Substitutions in an antibody Fv against bacterial aspartate dehydrogenase

The starting design is an antibody Fv that meets bacterial aspartate dehydrogenase mainly through CDR-H2, CDR-H3 and CDR-L3.

Starting design: VH: EVQLVESGAEVKKPGSSVKVSCKASGYTFTDYIIHWVRQAPGQGLEWMGGIVIGFDYTYYAQKFQGRVTITADESTSTAYMELSSLRSEDTAVYYCARTSLEDPYVMDVWGQGTTVTVSS VL: QSALTQPASVSGSLGQSVTISCTGTSSGGGSFRGVSWYQQHPGKAPNLMIYETDRASGVSNRFSGSKSGNTASLTISGLQAEDEADYYCSSIKYLFIFVFGGGTKLTVL

Target: MSKFRIPKTNSVPYDSDKQIAVIKCSICTGEQVAGFKSKEDGHFTEVMLIRDAKDLEMFKKMYKVTEVKKEY

The predicted pose of the binder on its target:
């Protein structure tokens, strides 16, 4: 449950029926964290620190995410 | 036999650079992450950074950003860590360790360590 | 870089049990997860003992791991002389960011 996983090429990387990929942005620190938010209760699971475009593209590639919306 | 074998001990002068190698054998190199962890004499373990081999993607601890470069050569199954602008406090044993893509937080195999001594 | 708090030393008598604690922070960002335990004898590389609550291959069942809230614990029962070593916990804050505890020297009396 608390395990981090990097999906292999042929695996399903997350449950899109129950989760949505988002970037949580801290106004206080400027820190951006990509992760998955539960559609049921809004719980956010932090996955990856996003410092630049390279990190974001890697997050999308690893988890096969096409769109990631920022939230504050 | 799964192994990580590191290059030999180094003695360096302040201001120079060191490059330590970590040769992997006994498993599929591109399915793993190679991390670098150092330990100064009498001190604890300090994570420096790592490379996700199959994605050619590197990540560095903030303390070492700008001084450390981690690379890998898939054809030789070898990872490298280069630390520049060496100071006496960089004297340490430098370890490589692997994690799997399925359990990327579990360092299940370690190299034997490379002693780097920085002295004038 | 030590965001995980361990006691500097613990001791126990042969045949007894000891517990080594590892406390993470719940304040601010990141969560305390992905906890592993490593044993290090002098002059040797660290050796994986426990990841979460699972034992690494070949590790004695005298070693067990647990976690409650922001504290993980390594318990070693039936202490033997060879258990005298340094023990480190580790945690993941974000996917690629490892943090080690400061280490605990276990002395077997």
């Amino acid at each position: 449950m608390s395990k981090f996983r990097i999906p292999k090429t042929n695996s399903v990387p997350y449950d899109s029926d129950k989760q949505i990929a988002v970037i949580k942005c801290s106004i206080c620190t400027g820190e951006q964290v990509a992760g998955f938010k539960s559609k049921e209760d809004g719980h956010f699971t932090e996955v990856m620190l996003i410092r630049d475009a390279k990190d974001l593209e890697m997050f999308k590639k690893m988890y096969k995410v096409t769109e990631v919306k920022k939230e504050y | 036999e799964v192994q990580l074998v590191e290059s030999g001990a180094e003695v360096k002068k302040p201001g120079s650079s060191v490059k330590v190698s970590c040769k992997a054998s006994g498993y599929t190199f591109t399915d793993y992450i190679i991390h670098w962890v150092r330990q100064a004499p009498g001190q604890g373990l300090e994570w420096m950074g790592g490379i996700v081999i199959g994605f050619d993607y590197t990540y560095y601890a903030q303390k070492f950003q700008g001084r450390v470069t981690i690379t890998a050569d898939e054809s030789t199954s070898t990872a490298y860590m280069e630390l520049s602008s060496l100071r006496s406090e960089d004297t340490a044993v430098y370890y490589c360790a692997r994690t799997s893509l399925e359990d990327p937080y579990v360092m299940d195999v370690w190299g034997q360590g490379t002693t780097v001594t920085v002295s004038s | 870089q030590s965001a995980l708090t361990q006691p500097a030393s613990v001791s126990g008598s042969l045949g007894q049990s000891v517990t080594i604690s590892c406390t993470g922070t719940s304040s601010g960002g990141g969560s305390f997860r992905g906890v592993s335990w490593y044993q290090q004898h002098p002059g040797k590389a660290p050796n994986l003992m426990i990841y979460e609550t699972d034992r690494a291959s070949g590790v004695s069942n005298r070693f067990s791991g647990s976690k409650s809230g922001n504290t993980a614990s390594l318990t070693i029962s039936g202490l033997q002389a060879e258990d005298e070593a340094d023990y480190y916990c580790s945690s993941i804050k974000y996917l690629f960011i490892f943090v080690f505890g400061g280490g605990t020297k276990l002395t077997v009396l």

Numbering is sequential along each chain, following no antibody scheme. Binder residues are marked VH or VL; unmarked residues are the target's. All structures and outcomes here come from prediction rather than measurement, and real binding may differ.

VH F55 and VH Y57 lie against the helix carrying M58, with VH Y59 against R51. VL Y94, VL L95 and VL F96 cover the strand from E46 to L49. VH L101 and VH P104 meet the loop from F4 to I6.

1. Q: VL L95 packs against F4, I6, V47 and M62 and shares a backbone hydrogen bond with V47. Is VL L95Q predicted to bind more tightly or more loosely than the start?

A: More loosely. Glutamine keeps only the V47 contacts, the pose shifts, and VH F55 and VH L101 leave I6. A polar amide probably suits this hydrophobic patch poorly.

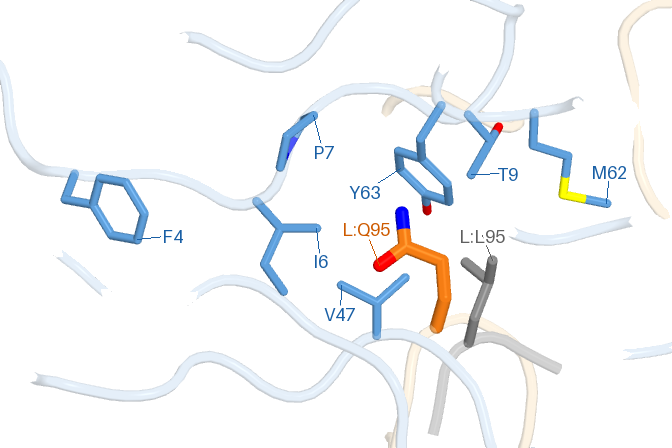
VL L95Q near F4, I6, V47 and M62, with the old side chain gray, the new one orange and target residues blue. Dashes in these pictures mark polar contacts in a single prediction; the text follows the consensus of the predictions, so the two can differ.

2. Q: VH D103 grazes K3, VH Y105 grazes K3 and F4, and VL R33 contacts F4 and the E46 backbone. If VH D103P, VH Y105L and VL R33N accompany VL L95Q, is the design expected to lose grip?

A: Yes, its predicted grip loosens greatly. VH L105 and VL N33 make no lasting contact, and VH P103 only brushes I6. VL Q95 gains a hydrogen bond to Y63 but lacks leucine's packing, which probably contributes.

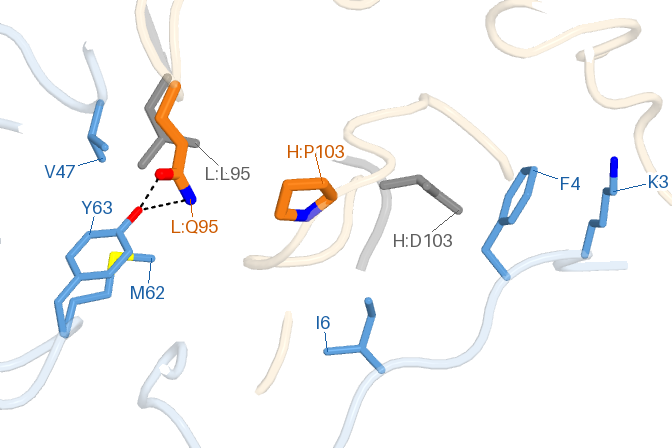
VL L95Q and VH D103P near K3, F4, I6, V47 and Y63.

3. Q: VH F55 rests against I6, M58, K61 and M62. Would one expect VH F55Y to bind less well than the running best?

A: No, comparable binding is expected. The ring keeps its contacts and the hydroxyl bonds to the P7 backbone, while VH P104 leaves R5. The shared ring seems to be what matters. Phenylalanine stays.

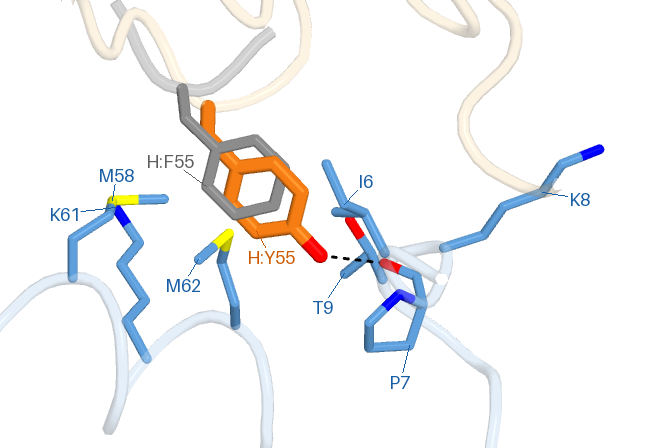
VH F55Y near I6, P7, M58, K61 and M62.

4. Q: VL I92 touches F4, VL L95 occupies the hydrophobic patch, and VH D103 and VH Y105 skim K3. Do VH D103E, VH Y105P, VL I92N and VL L95Q make a stronger or weaker predicted binder?

A: Weaker, by prediction. VL N92 and VH P105 have no steady partner, and VH E103 grazes I6. The losses of step 1 recur, so VL L95Q could explain the result.

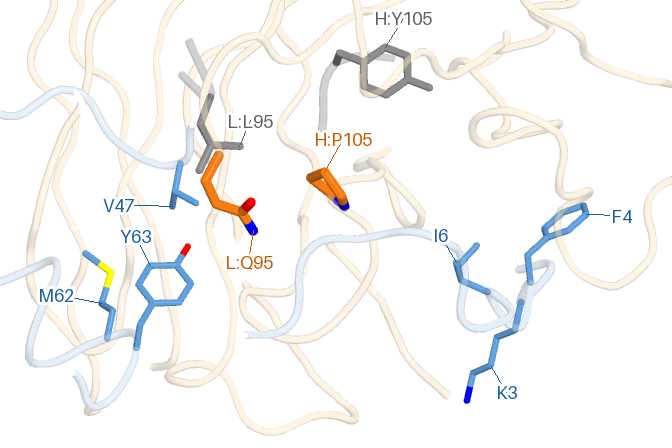
VL L95Q and VH Y105P near K3, F4, I6 and V47.

5. Q: VH Y57 lies against M48, K54, D55 and M58 and hydrogen-bonds to D55. Is VH Y57N predicted to bind more tightly or more loosely?

A: More tightly in the model, and it becomes the running best. Asparagine keeps the D55 bond and the packing against K54 and M58. The pose shifts: VH F55 and VH L101 leave I6, the backbones of VH D56 and VH T58 bond to K54 and R51 respectively, and VH Y59 reaches M58. The shorter side chain may let CDR-H2 settle against the helix.

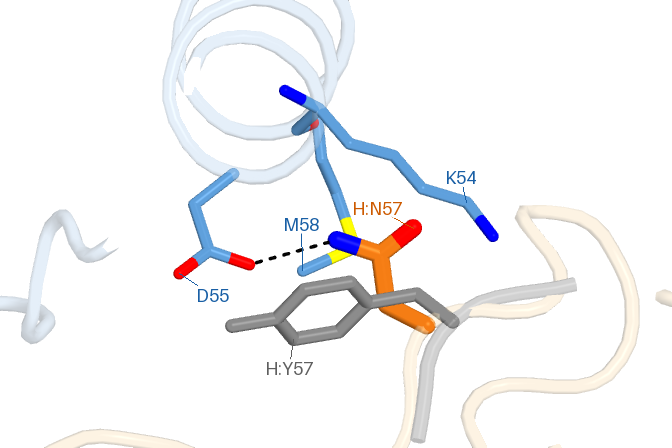
VH Y57N near K54, D55 and M58, with the old binder laid onto the new pose.

6. Q: VL R33 now bonds only to the E46 backbone, while VL I92 and VL K93 lack steady contacts. Would VL R33K, VL I92V and VL K93R loosen the modelled grip?

A: No, the predicted grip tightens, and all three are carried forward. VL K33 keeps the backbone bond, VL V92 stays clear of the target, and VL R93 forms a salt bridge with E46. Arginine's longer reach is a plausible cause, though it is not tested alone.

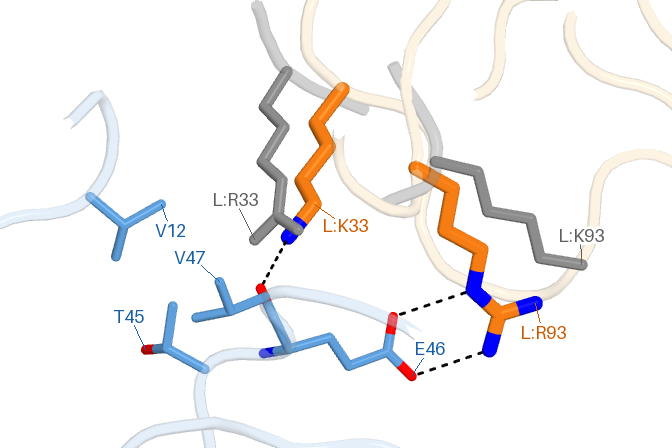
VL R33K and VL K93R near T45, E46 and V47.

7. Q: Framework residue VL Y51 lies against F4 and I6, VL R55 brushes F4, and VL I97 brushes L49. Is poorer binding expected with VL Y51N, VL R55A and VL I97L?

A: Yes, much weaker binding is predicted. None of the new residues holds the target, and the shifted pose breaks a salt bridge between VH D56 and K54. Losing the aromatic cover over F4 and I6 may contribute.

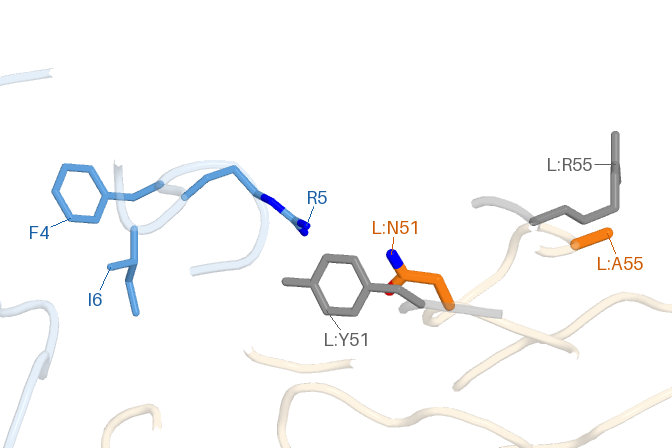
VL Y51N and VL R55A near F4, R5 and I6.

8. Q: The VH T58 backbone bonds to R51, VH L101 touches M62, and VL L95 holds V47. Are VH T58N, VH L101S and VL L95Y expected to give a stronger or weaker binder?

A: A far weaker one is predicted. VH N58 keeps its bond, but VH S101 leaves M62, and VL Y95 touches V47 without the backbone bond. Serine may be too small and tyrosine too bulky for these places.

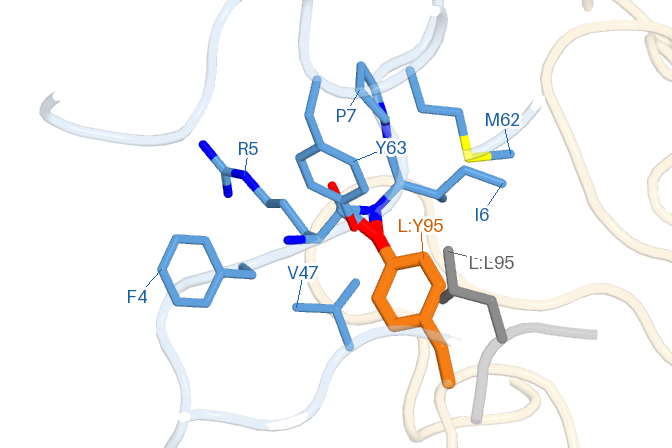
VL L95Y near F4, I6, V47 and M62.

9. Q: VH D103 contacts S2 and I6, VH Y105 rests on S11, and VL K33 bonds to the E46 backbone. Is predicted binding tighter or looser with VH D103P, VH Y105A and VL K33G?

A: Far looser, as modelled. Those contacts vanish, VH P103 merely grazes S11, and VL L95 loses V47. Proline and glycine may also disturb the loops' shapes.

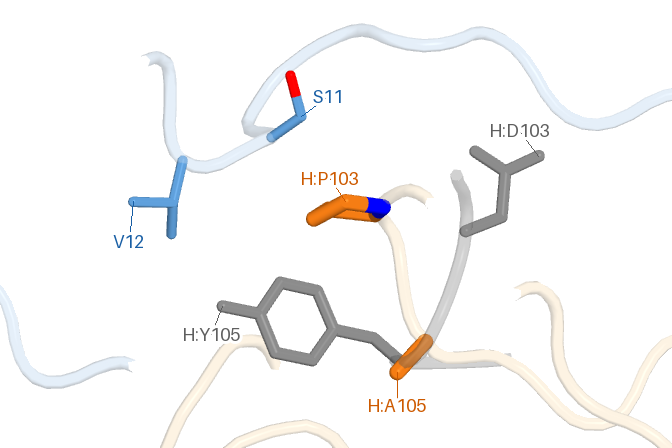
VH D103P and VH Y105A near S11 and V12, with the old binder laid onto the new pose.

10. Q: VH F55 and VH N57 hold the helix, while VL K33 and VL R93 hold E46. Would VH F55Y, VH N57Y, VL K33N and VL R93K be expected to cost grip?

A: Yes, the computed grip loosens sharply, in a different pose. Both tyrosines contact the helix, but the two VL positions lose E46. Undoing substitutions from steps 5 and 6 is a likelier cause than VH F55Y, which is neutral in step 3.

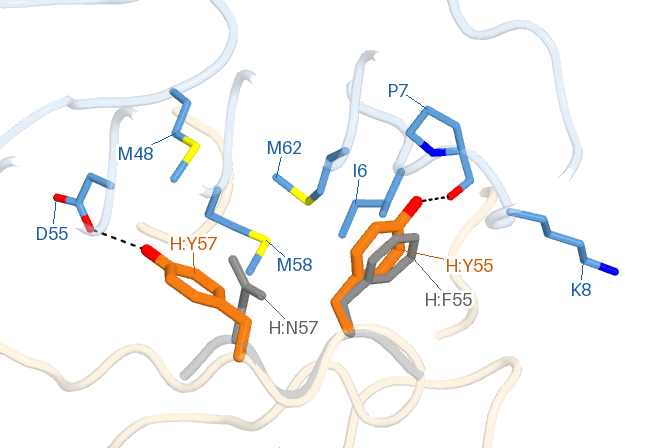
VH F55Y and VH N57Y near P7, M48, D55 and M58, with the old binder laid onto the new pose.

11. Q: VH N57 bonds to D55, VH Y105 touches S11, and VL R93 pairs with E46. Are VH N57Y, VH Y105A and VL R93K predicted to weaken binding?

A: Yes, a large loss is expected. VH Y57 regains M48, but VH D56 loses K54, VH A105 leaves S11, and the E46 salt bridge disappears. New packing against I6 apparently cannot compensate.

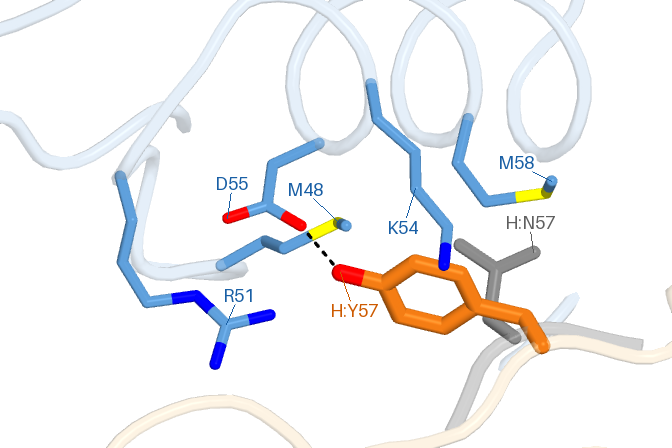
VH N57Y near M48, K54, D55 and M58, with the old binder laid onto the new pose.

12. Q: VH Y105, in CDR-H3, rests on S11. Is VH Y105L alone expected to be a stronger or weaker binder?

A: Weaker, the model predicts. Leucine makes no lasting contact, and the other contacts are unchanged. This spot may prefer a side chain with a polar end that can reach S11.

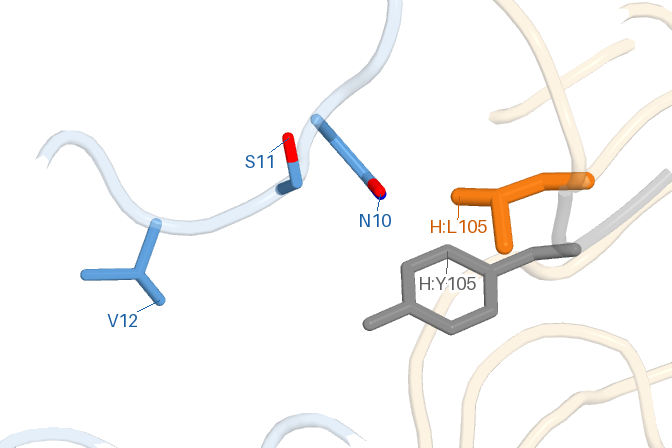
VH Y105L near N10, S11 and V12.

13. Q: VL Y94 bonds to E31 and covers V33, E46, M48 and L49; VH Y105, VL K33 and VL L95 contact S11, E46 and V47 respectively. Do VH Y105S, VL K33R, VL Y94N and VL L95F tighten or loosen modelled binding?

A: They loosen predicted binding greatly. VL R33 gains an E46 salt bridge and VL F95 reaches F4 and I6, but the V47 backbone bond goes, VL N94 keeps only M48 and L49, and VH S105 leaves S11. The losses along the strands probably outweigh the gains.

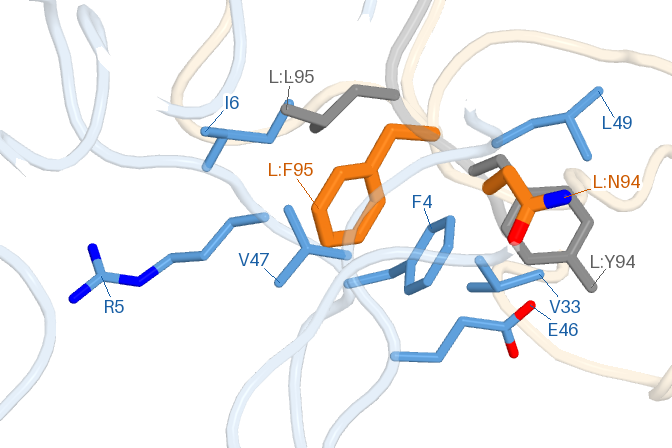
VL L95F and VL Y94N near F4, V33, E46, V47 and L49.

14. Q: VH I33 has no steady partner, VH D103 contacts S2 and I6, VH Y105 touches S11, and VH V106 grazes F4. Would VH I33S, VH D103E, VH Y105E and VH V106I loosen the predicted grip?

A: No, the modelled grip tightens, and this becomes the running best. VH I106 packs against I6 and VL A56 against F4. The glutamates only skim the loop from I6 to S11, VH S33 stays clear, and VH D56 loses its salt bridge. The added packing may help, but the contacts do not clearly explain the gain.

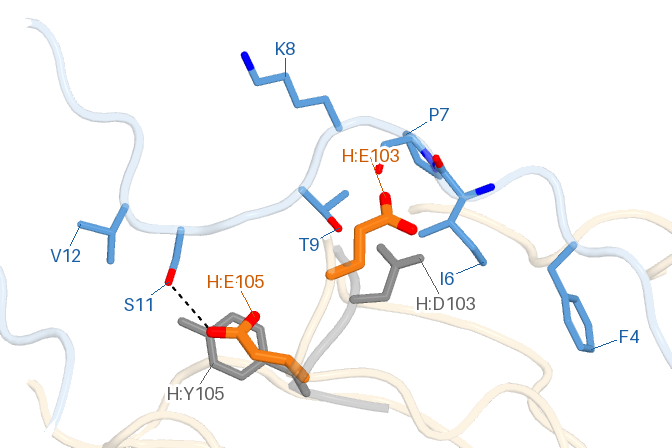
VH D103E and VH Y105E near I6, P7, K8, T9 and S11.

15. Q: VH F55 and VH N57 hold the helix, VL R93 pairs with E46, and VL Y94 spans the strands. Is weaker binding expected from VH F55I, VH N57Q, VL R93H and VL Y94I?

A: Yes, far weaker binding is predicted. VH I55 loses K61 and M62, VH Q57 moves toward R51 and D52, VL H93 trades the salt bridge for a hydrogen bond, and VL I94 loses E31, V33 and L49. Removing two broad aromatic rings likely contributes.

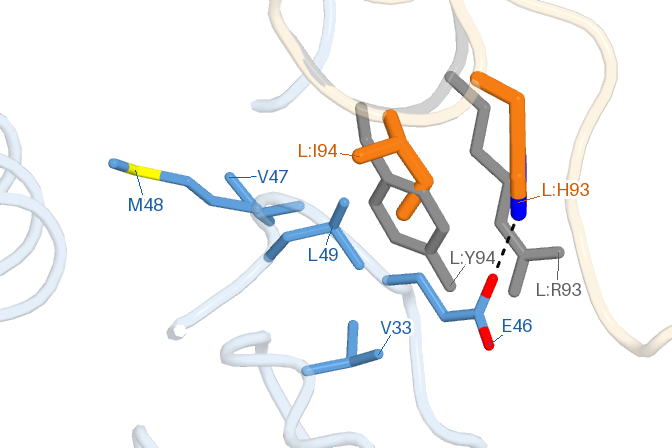
VL Y94I and VL R93H near V33, E46, M48 and L49, with the old binder laid onto the new pose.

The overall best comes from step 14 and is predicted to bind far better than the start. It carries VH I33S, VH Y57N, VH D103E, VH Y105E, VH V106I, VL R33K, VL I92V and VL K93R.

Final design: VH: EVQLVESGAEVKKPGSSVKVSCKASGYTFTDYSIHWVRQAPGQGLEWMGGIVIGFDNTYYAQKFQGRVTITADESTSTAYMELSSLRSEDTAVYYCARTSLEEPEIMDVWGQGTTVTVSS VL: QSALTQPASVSGSLGQSVTISCTGTSSGGGSFKGVSWYQQHPGKAPNLMIYETDRASGVSNRFSGSKSGNTASLTISGLQAEDEADYYCSSVRYLFIFVFGGGTKLTVL

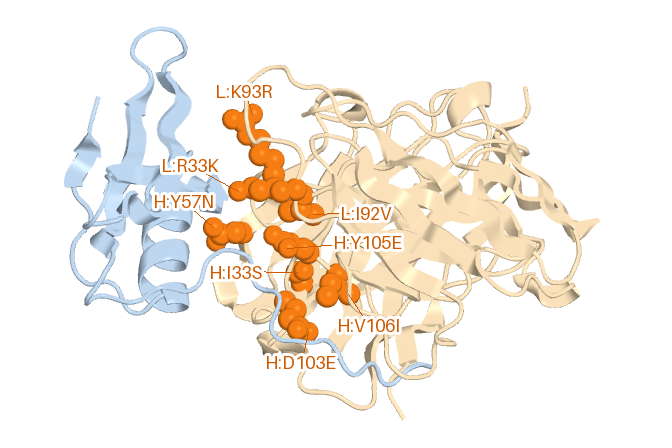
The final complex, with the target pale blue, the binder pale orange and side chains that differ from the start as orange spheres.

At the target's helix, the predictions favor an aromatic ring at VH 55 over M58, K61 and M62, and a short amide at VH 57 bonding to D55. Along the strands, they favor leucine at VL 95 against V47 and, judging from grouped substitutions, tyrosine at VL 94, with arginine at VL 93 and lysine at VL 33 holding E46. At the N-terminal loop, grouped substitutions also point to tyrosine at VL 51 and isoleucine at VH 106.

The predictions disfavor glutamine at VL 95, leucine at VH 105 and a return to tyrosine at VH 57. Aromatic rings at VL 95, smaller residues at VL 94 and added prolines in CDR-H3 also look unfavorable, though none is tested alone.